A binder for this site has to solve a mixed chemical problem. The target, a bacterial tetratrico peptide repeat group 5 domain-containing protein, presents a largely helical surface where leucines lie among arginines and glutamates. Covering the nonpolar patches is favorable, but nearby charges must either find partners or keep their access to water. All complexes described here are computer models, and the outcomes drawn from them are predictions rather than measurements.

Target sequence: MNNIVEQAITLYRDGQSNEAVGLLSGYLTDPEWGSLAHFHTAFAYDRQGDEKKAIPHYRQALLGSLNRKDRFDALLGLGSSLRCLGEYVAATETFELLLSEYPDSQSAQPFYAMCLYNTGRGKEACQLLMKLLLATTDNQEIKAYQAALALYAEDLDQTWID

Starting binder sequence: SNTKTLLIEAEGLEVYEVTNADGNTFYAVVIEEDDLKLAYLATKKDDGTFTFYDADKKYVVDKDGKLTEVN

Predicted structure:
């Protein structure tokens, strides 16, 4: 199985996603390898921009035992593919599951913020992105405002009117 | 390895809480049709129901295991 997975990865990284899907197809119902075959089939479809075909494979992969990194990538890929198709509620649920399992992830937060915007939660999206910016920036001009920006991010509607 | 706990049992339908090796949980709905068992990744809602997708169709399972297709 590892040799088949390495071949599939090489194929879809080289733009040969249909060949990768064909190679993996014989393993999709395997009781031991099915989840891993589904995961890489989803990734192959995702790389050629076929989110509609990727989604059911991501869902099947997530029912099985994926290692910690592959599960993260499956949840991220599922949520991103759903959002690309306008399935915003399902995408939001997927990123909320991802962040509950990977609470220290910073790379998933911009994707979640976009889902928050798409579902009418733009204030929460802005707050999330401001906090992420302050936690990750090396820019000294932005960091000079860190105390003020952190204060404003706690409640974007707060005013200080006499 | 994943472990699973049965939450709902009804005729031809089961709902499981699945705990992964990291101690995190997710949910699966298992449906038996014509001697086949089909599993679906599910989301637990605040009202205690479960939702899952089969292709473009969304389904809800209530606390008694009643399955309903929703739009």
């Amino acid at each position: 199985m590892n040799n088949i997975v390495e071949q599939a990865i090489t194929l879809y990284r080289d733009g040969q996603s249909n060949e990768a899907v064909g190679l993996l197809s014989g393993y999709l119902t395997d009781p031991e390898w099915g989840s891993l075959a589904h995961f890489h089939t989803a990734f192959a479809y995702d790389r050629q921009g076929d989110e509609k075909k990727a989604i059911p494979h991501y869902r099947q992969a997530l029912l099985g035992s994926l290692n910690r990194k592959d599960r993260f990538d499956a949840l991220l890929g599922l949520g991103s593919s759903l959002r690309c198709l306008g399935e915003y509620v399902a995408a939001t649920e997927t990123f909320e599951l991802l962040l509950s399992e990977y609470p220290d992830s910073q790379s998933a937060q911009p994707f979640y913020a976009m889902c928050l915007y798409n579902t009418g939660r733009g204030k929460e999206a802005c707050q999330l992105l401001m906090k992420l910016l302050l936690a990750t920036t090396d820019n000294q001009e932005i960091k000079a405002y860190q105390a003020a920006l952190a204060l404003y991010a706690e409640d974007l509607d707060q005013t200080w009117i006499d | 390895s994943n472990t699973k706990t049965l939450l709902i049992e009804a005729e031809g339908l089961e709902v499981y809480e699945v705990t992964n090796a990291d101690g995190n949980t997710f949910y699966a709905v298992v449906i038996e049709e014509d001697d086949l068992k089909l599993a679906y990744l599910a989301t637990k809602k605040d009202d205690g129901t479960f939702t899952f997708y089969d292709a473009d169709k969304k389904y809800v399972v209530d606390k008694d295991g009643k399955l309903t297709e929703v739009n």

The binder is a 71-residue minibinder that meets the target with strands and loops. Its F26 rests against target L63 and R71, its L41 against target L62 and L63, and its Y53 against target R59 and A90. Salt bridges join binder D22 to target R68 and binder K45 to target E93. Each trial edits the incumbent, meaning the best binder so far, which at first is the starting design.

## Trial 1: positions 53 and 56

The edits are Y to L at position 53 and D to N at position 56. Y53 lies against target R59 and A90, while D56 grazes target K52. The pair is predicted to weaken binding greatly, and no reliable complex emerges. Leucine may be a poor substitute for a flat ring beside arginine, although the two edits cannot be separated.

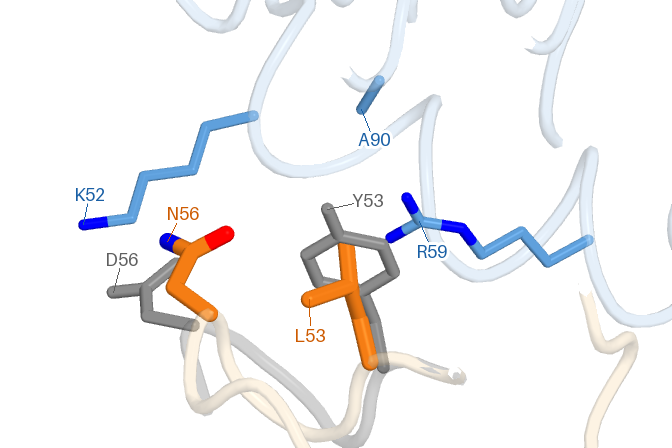
Y to L at position 53 and D to N at position 56, overlaid on the incumbent's pose, with old side chains gray, new ones orange, and target K52, R59 and A90 blue. The close-ups each come from a single predicted structure, whose polar contacts are dashed; the text follows the consensus of the predictions, so the two can differ.

## Trial 2: positions 26 and 41

This trial combines F to L at position 26 with L to Y at position 41. The old residues, on neighboring strands, together cover target L62, L63 and R71. Predicted binding is far weaker, and the binder has no dependable placement. Shrinking one side chain and enlarging the other probably spoils their fit around the target's leucines.

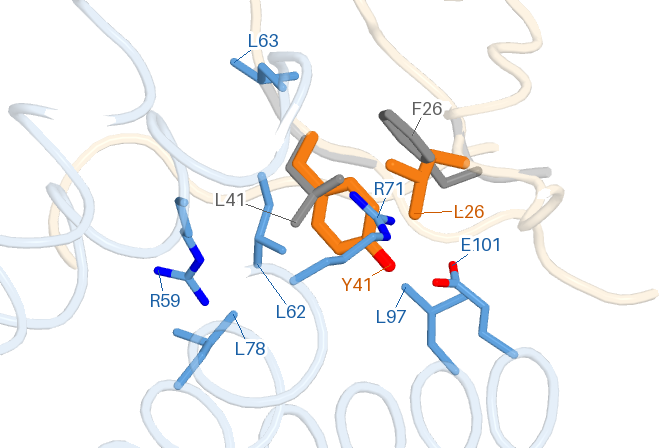
F to L at position 26 and L to Y at position 41, overlaid near target L62, L63 and R71.

## Trial 3: positions 24 and 40

N to A at position 24 shortens a side chain resting on target E101, and Y to H at position 40 alters one that brushes target L63. Together they are predicted to weaken binding sharply. With no trustworthy pose, the contacts cannot show which edit is responsible.

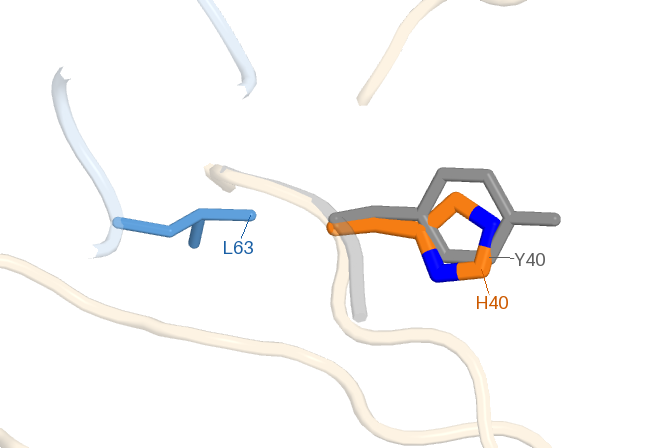
Y to H at position 40, overlaid beside target L63.

## Trial 4: positions 1 and 22

Two loop residues change, S to N at position 1 and D to Q at position 22. S1 hardly reaches target S65, whereas D22 pairs with target R68. The model predicts much weaker binding and leaves the pose uncertain. Glutamine is polar but uncharged, so loss of the salt bridge is the likelier cause.

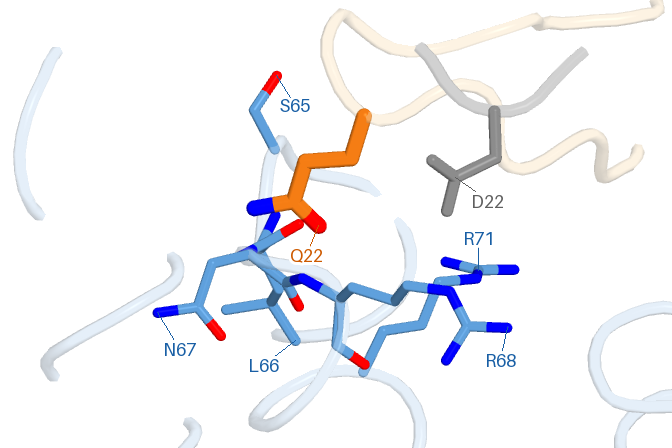
D to Q at position 22, overlaid near target S65, R68 and R71.

## Trial 5: positions 39, 45 and 53

The edits are A to H at position 39, K to Y at position 45 and Y to K at position 53. A39 makes a backbone hydrogen bond to target Q60, K45 pairs with target E93, and Y53 covers target R59 and A90. Binding is predicted to weaken severely, without a settled pose. Plausibly, the variant gives up a salt bridge while bringing a positive charge toward target R59.

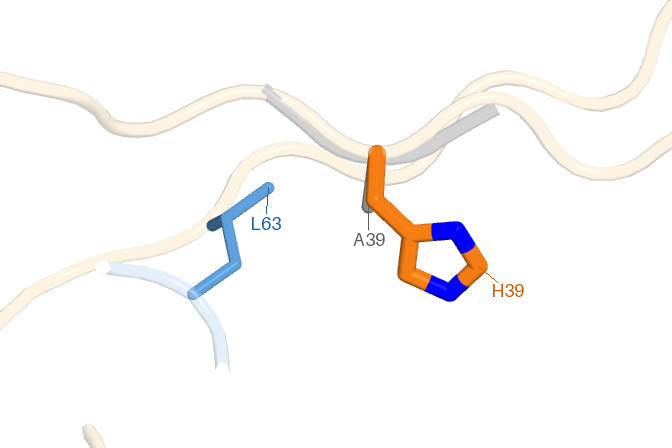
A to H at position 39, overlaid beside target L63.

## Trial 6: positions 43 and 55

T to F at position 43 comes with A to G at position 55. T43 sits against target E93, and A55 just reaches target R59. This combination is predicted to strengthen binding, and both edits enter the incumbent.

F43 keeps the contact with target E93 and extends to target L97, while binder Y53 gains a hydrogen bond to that same glutamate. G55 still only grazes target R59. Covering a leucine with the larger ring is an attractive explanation, but glycine's backbone freedom may also contribute.

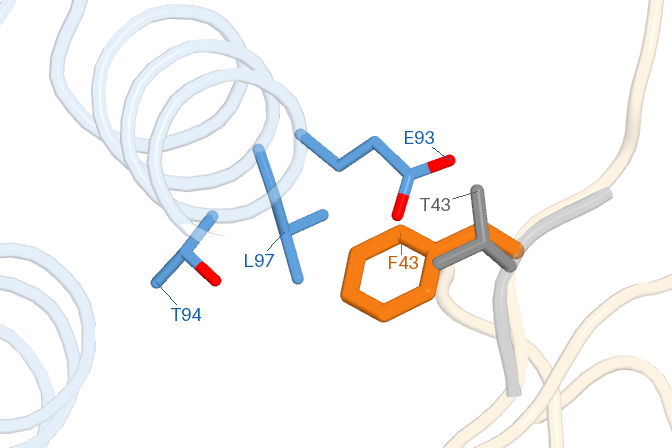
T to F at position 43, with target E93, T94 and L97.

## Trial 7: positions 22 and 43

D to M at position 22 replaces the partner of target R68, and F to T at position 43 replaces the ring on target E93 and L97. The predicted result is much weaker binding with no clear pose. Since the starting design docks with T43, losing the charge at position 22 probably adds to any cost of losing the ring.

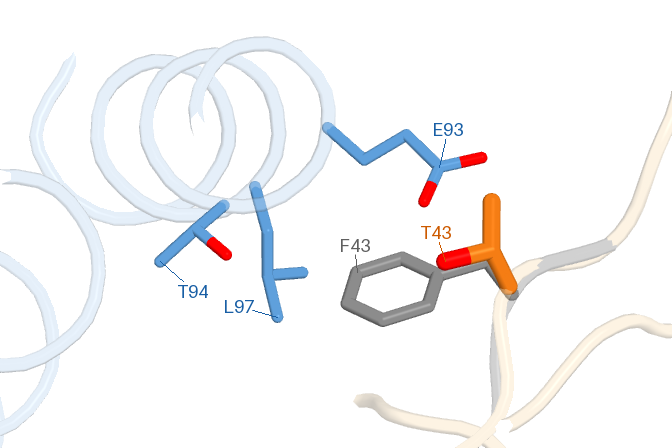
F to T at position 43, overlaid near target E93, T94 and L97.

## Trial 8: positions 39, 40 and 56

Here the edits are A to V at position 39, Y to F at position 40 and D to R at position 56. A39 has its backbone bond to target Q60, Y40 skims target L63, and in this incumbent D56 forms a salt bridge with target K52. The set is predicted to weaken binding greatly, and no convincing complex forms. Repulsion between the new arginine and the target's lysine is one possible cause.

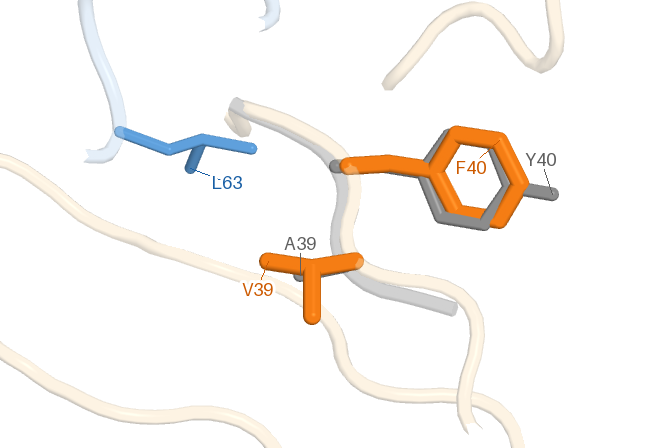
A to V at position 39 and Y to F at position 40, overlaid beside target L63.

## Trial 9: positions 28, 45 and 53

This trial makes A to V at position 28, K to H at position 45 and Y to K at position 53. A28 lightly touches target L63. K45 and Y53 both engage target E93, and Y53 also covers target R59 and A90. Predicted binding weakens steeply, leaving the pose unresolved. Histidine is mostly neutral and lysine has no ring, so this cluster of interactions may come apart.

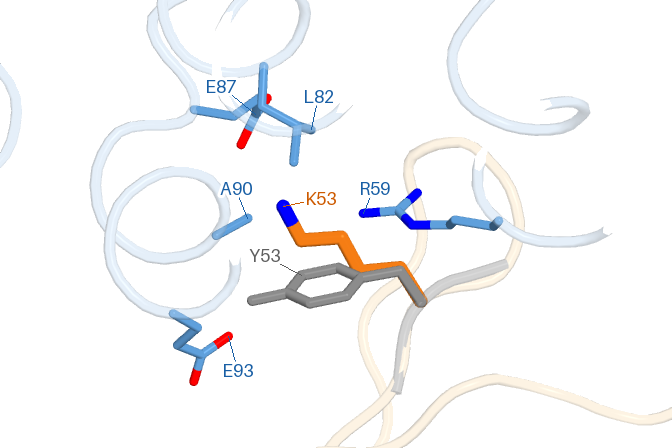
Y to K at position 53, overlaid near target R59, A90 and E93.

## Trial 10: positions 2 and 39

N to L at position 2 is paired with A to G at position 39. N2 hydrogen-bonds to the backbone of target G64, and A39 has a backbone bond to target Q60. The edits are predicted to weaken binding. G39 preserves its bond, but L2 merely leans on target G64. The missing amide may explain the decline, as may a more flexible strand at the glycine.

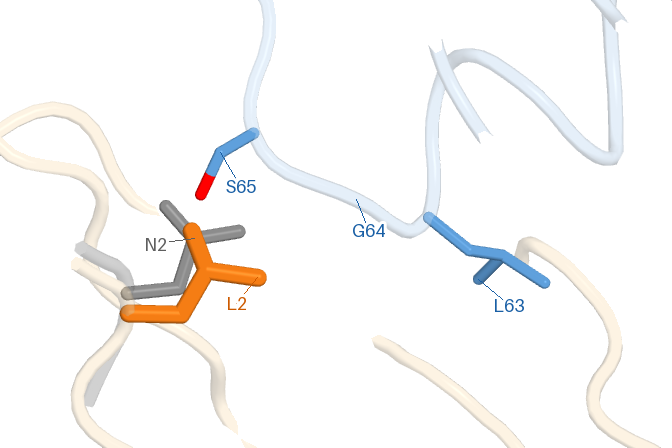
N to L at position 2, with target L63, G64 and S65.

## Trial 11: positions 26 and 53

The edits are F to Q at position 26 and Y to T at position 53. F26 contacts target L63 and R71, and Y53 contacts target R59, A90 and E93. Modelled binding becomes far weaker, with no reliable arrangement of the partners. Each old ring offers a broad face to a target arginine, which the smaller polar replacements probably cannot match.

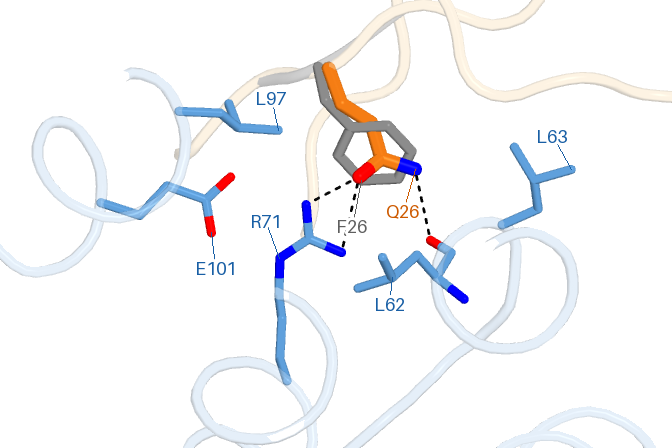
F to Q at position 26, with target L62, L63 and R71.

## Trial 12: positions 2, 26 and 55

N to S at position 2, F to Y at position 26 and G to K at position 55 arrive together. N2 bonds to target G64, F26 lies on target L63 and R71, and G55 brushes target R59. They are predicted to weaken binding greatly, and the pose is uncertain. A shorter hydrogen-bonding group, an added hydroxyl and a positive charge near arginine are all candidate causes.

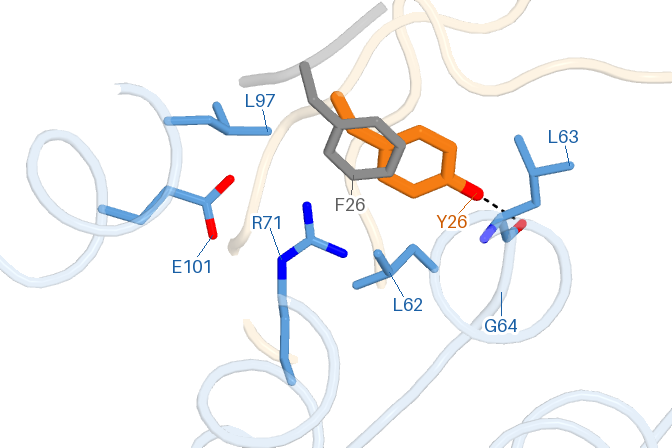
F to Y at position 26, with target L63, G64 and R71.

## Trial 13: positions 20 and 26

N to S at position 20 accompanies F to W at position 26. N20 has glancing contact with target R71 and E101, while F26 rests on target L63 and R71. The prediction is weaker binding. S20 makes no lasting contact, W26 keeps only target R71, and binder N2 loses its bond to target G64. The bulkier ring may shift the binder away from that loop.

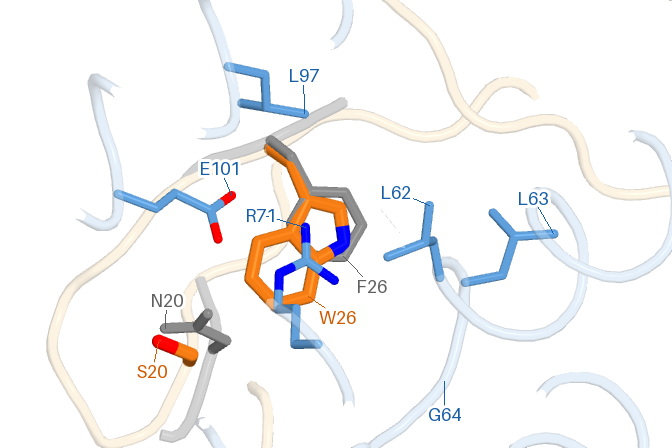
F to W at position 26 and N to S at position 20, with target L63, R71 and E101.

## Trial 14: positions 22 and 45

D to E at position 22 and K to R at position 45 lengthen the salt-bridge partners of target R68 and E93, respectively. The pair is predicted to weaken binding greatly. R45 retains its bridge, but E22 scarcely meets target R68, and binder N2 again loses its bond to target G64. Both charges are conserved, which suggests that geometry matters as well.

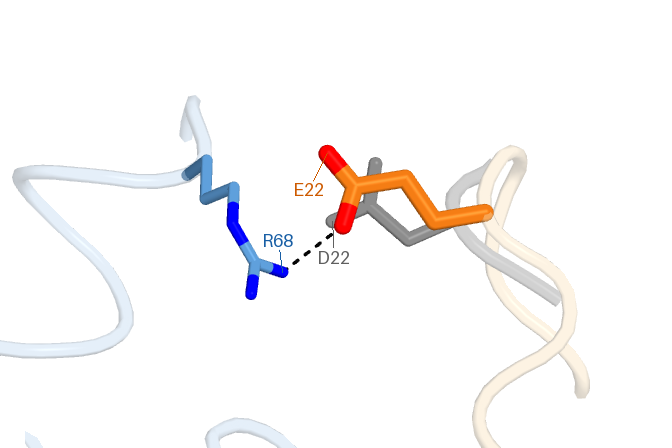
D to E at position 22, with target R68.

## Trial 15: positions 26 and 28

The edits are F to Y at position 26 and A to G at position 28. F26 covers target L63 and R71, and A28 grazes the same leucine. Much weaker binding is predicted, with no dependable pose. Tyrosine at position 26 is shared with trial 12, hinting that its hydroxyl fits poorly, although glycine could also destabilize the strand.

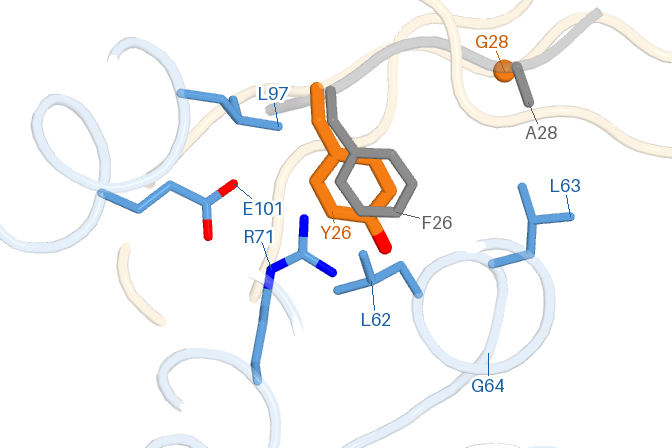
F to Y at position 26 and A to G at position 28, with target L62, L63 and R71.

## Trial 16: positions 25, 56 and 69

This trial brings T to I at position 25, D to F at position 56 and E to K at position 69. T25 skims target L97 and E101, D56 pairs with target K52, and E69 has no persistent target contact. Binding is predicted to strengthen, and all three edits are carried forward.

F56 settles against target K52, I55, L85 and E87, and binder G55 gains a backbone hydrogen bond to target R59. Contacts at binder positions 25 and 69 are unchanged. A ring on this partly nonpolar patch may be worth more than the salt bridge it replaces, though no variant tests it alone.

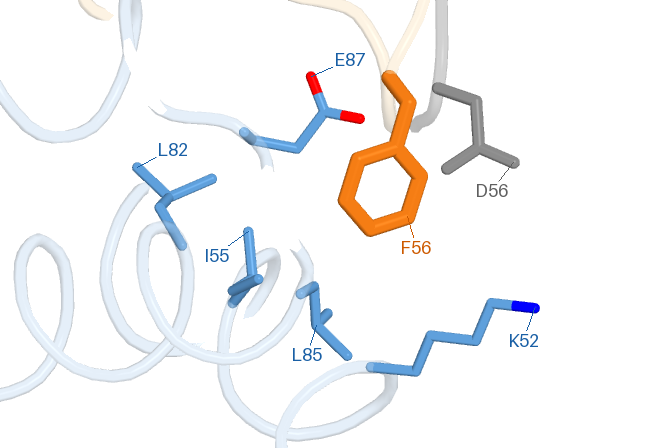
D to F at position 56, with target K52, I55, L85 and E87.

## Trial 17: positions 4 and 60

K to Y at position 4 and V to T at position 60 change two binder strand residues, neither in regular contact with the target. The edits are predicted to strengthen binding, and both are kept. Y4 lightly touches target L63, T60 makes no lasting contact, and binder D22 now nestles against target R68. These small changes do not clearly explain the gain.

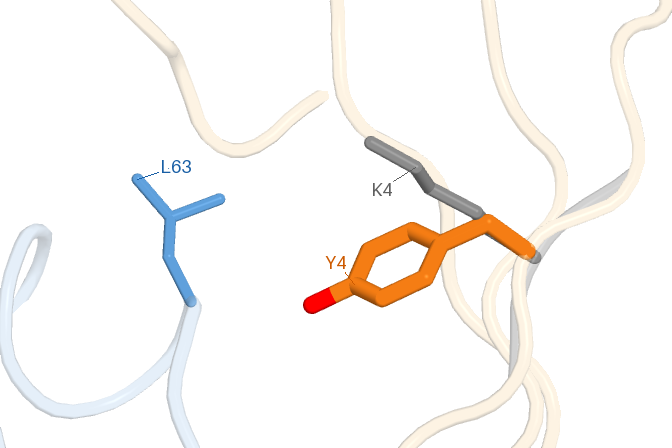
K to Y at position 4, with target L63.

## What the target wants

The best design overall is the incumbent after trial 17, which combines the edits of trials 6, 16 and 17. It is predicted to bind far more strongly than the start, through a confidently modelled interface.

Final binder sequence: SNTYTLLIEAEGLEVYEVTNADGNIFYAVVIEEDDLKLAYLAFKKDDGTFTFYDGFKKYTVDKDGKLTKVN

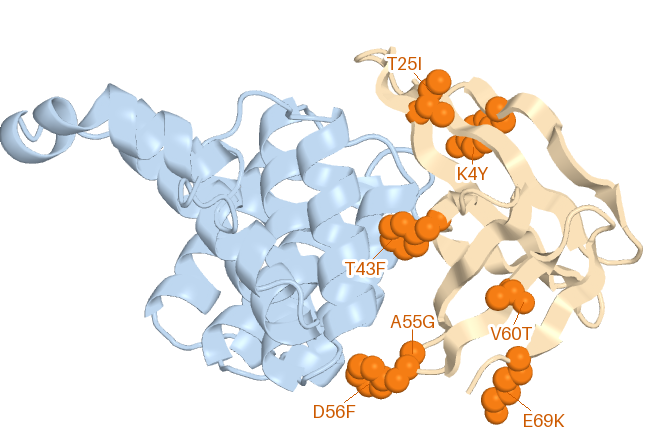
The whole final complex, with the target pale blue, the binder pale orange, and side chains that differ from the start as orange spheres.

The predictions favor aromatic rings where the target mixes nonpolar and long charged side chains. In the final binder, F26 lies on target R71, F43 on target E93 and L97, and F56 on target K52, I55, L85 and E87. Binder Y53 covers target R59 and A90 and hydrogen-bonds to target E93, while binder L41 supplies aliphatic contact with target L62.

Around these, the predictions favor well-placed polar groups: binder D22 beside target R68, K45 paired with target E93, N24 against target E101, and N2 bonded to the backbone of target L63 and G64. The binder's small A39 and G55 add backbone hydrogen bonds to target Q60 and R59.

Because every trial changes several residues, advice on single positions remains an inference. With that caution, the predictions argue against replacing phenylalanine at binder position 26, even with another aromatic, removing the ring at 53 or the amide at 2, neutralizing or lengthening the charged residues at 22 and 45, and placing positive charges at 53, 55 or 56, near target K52 and R59.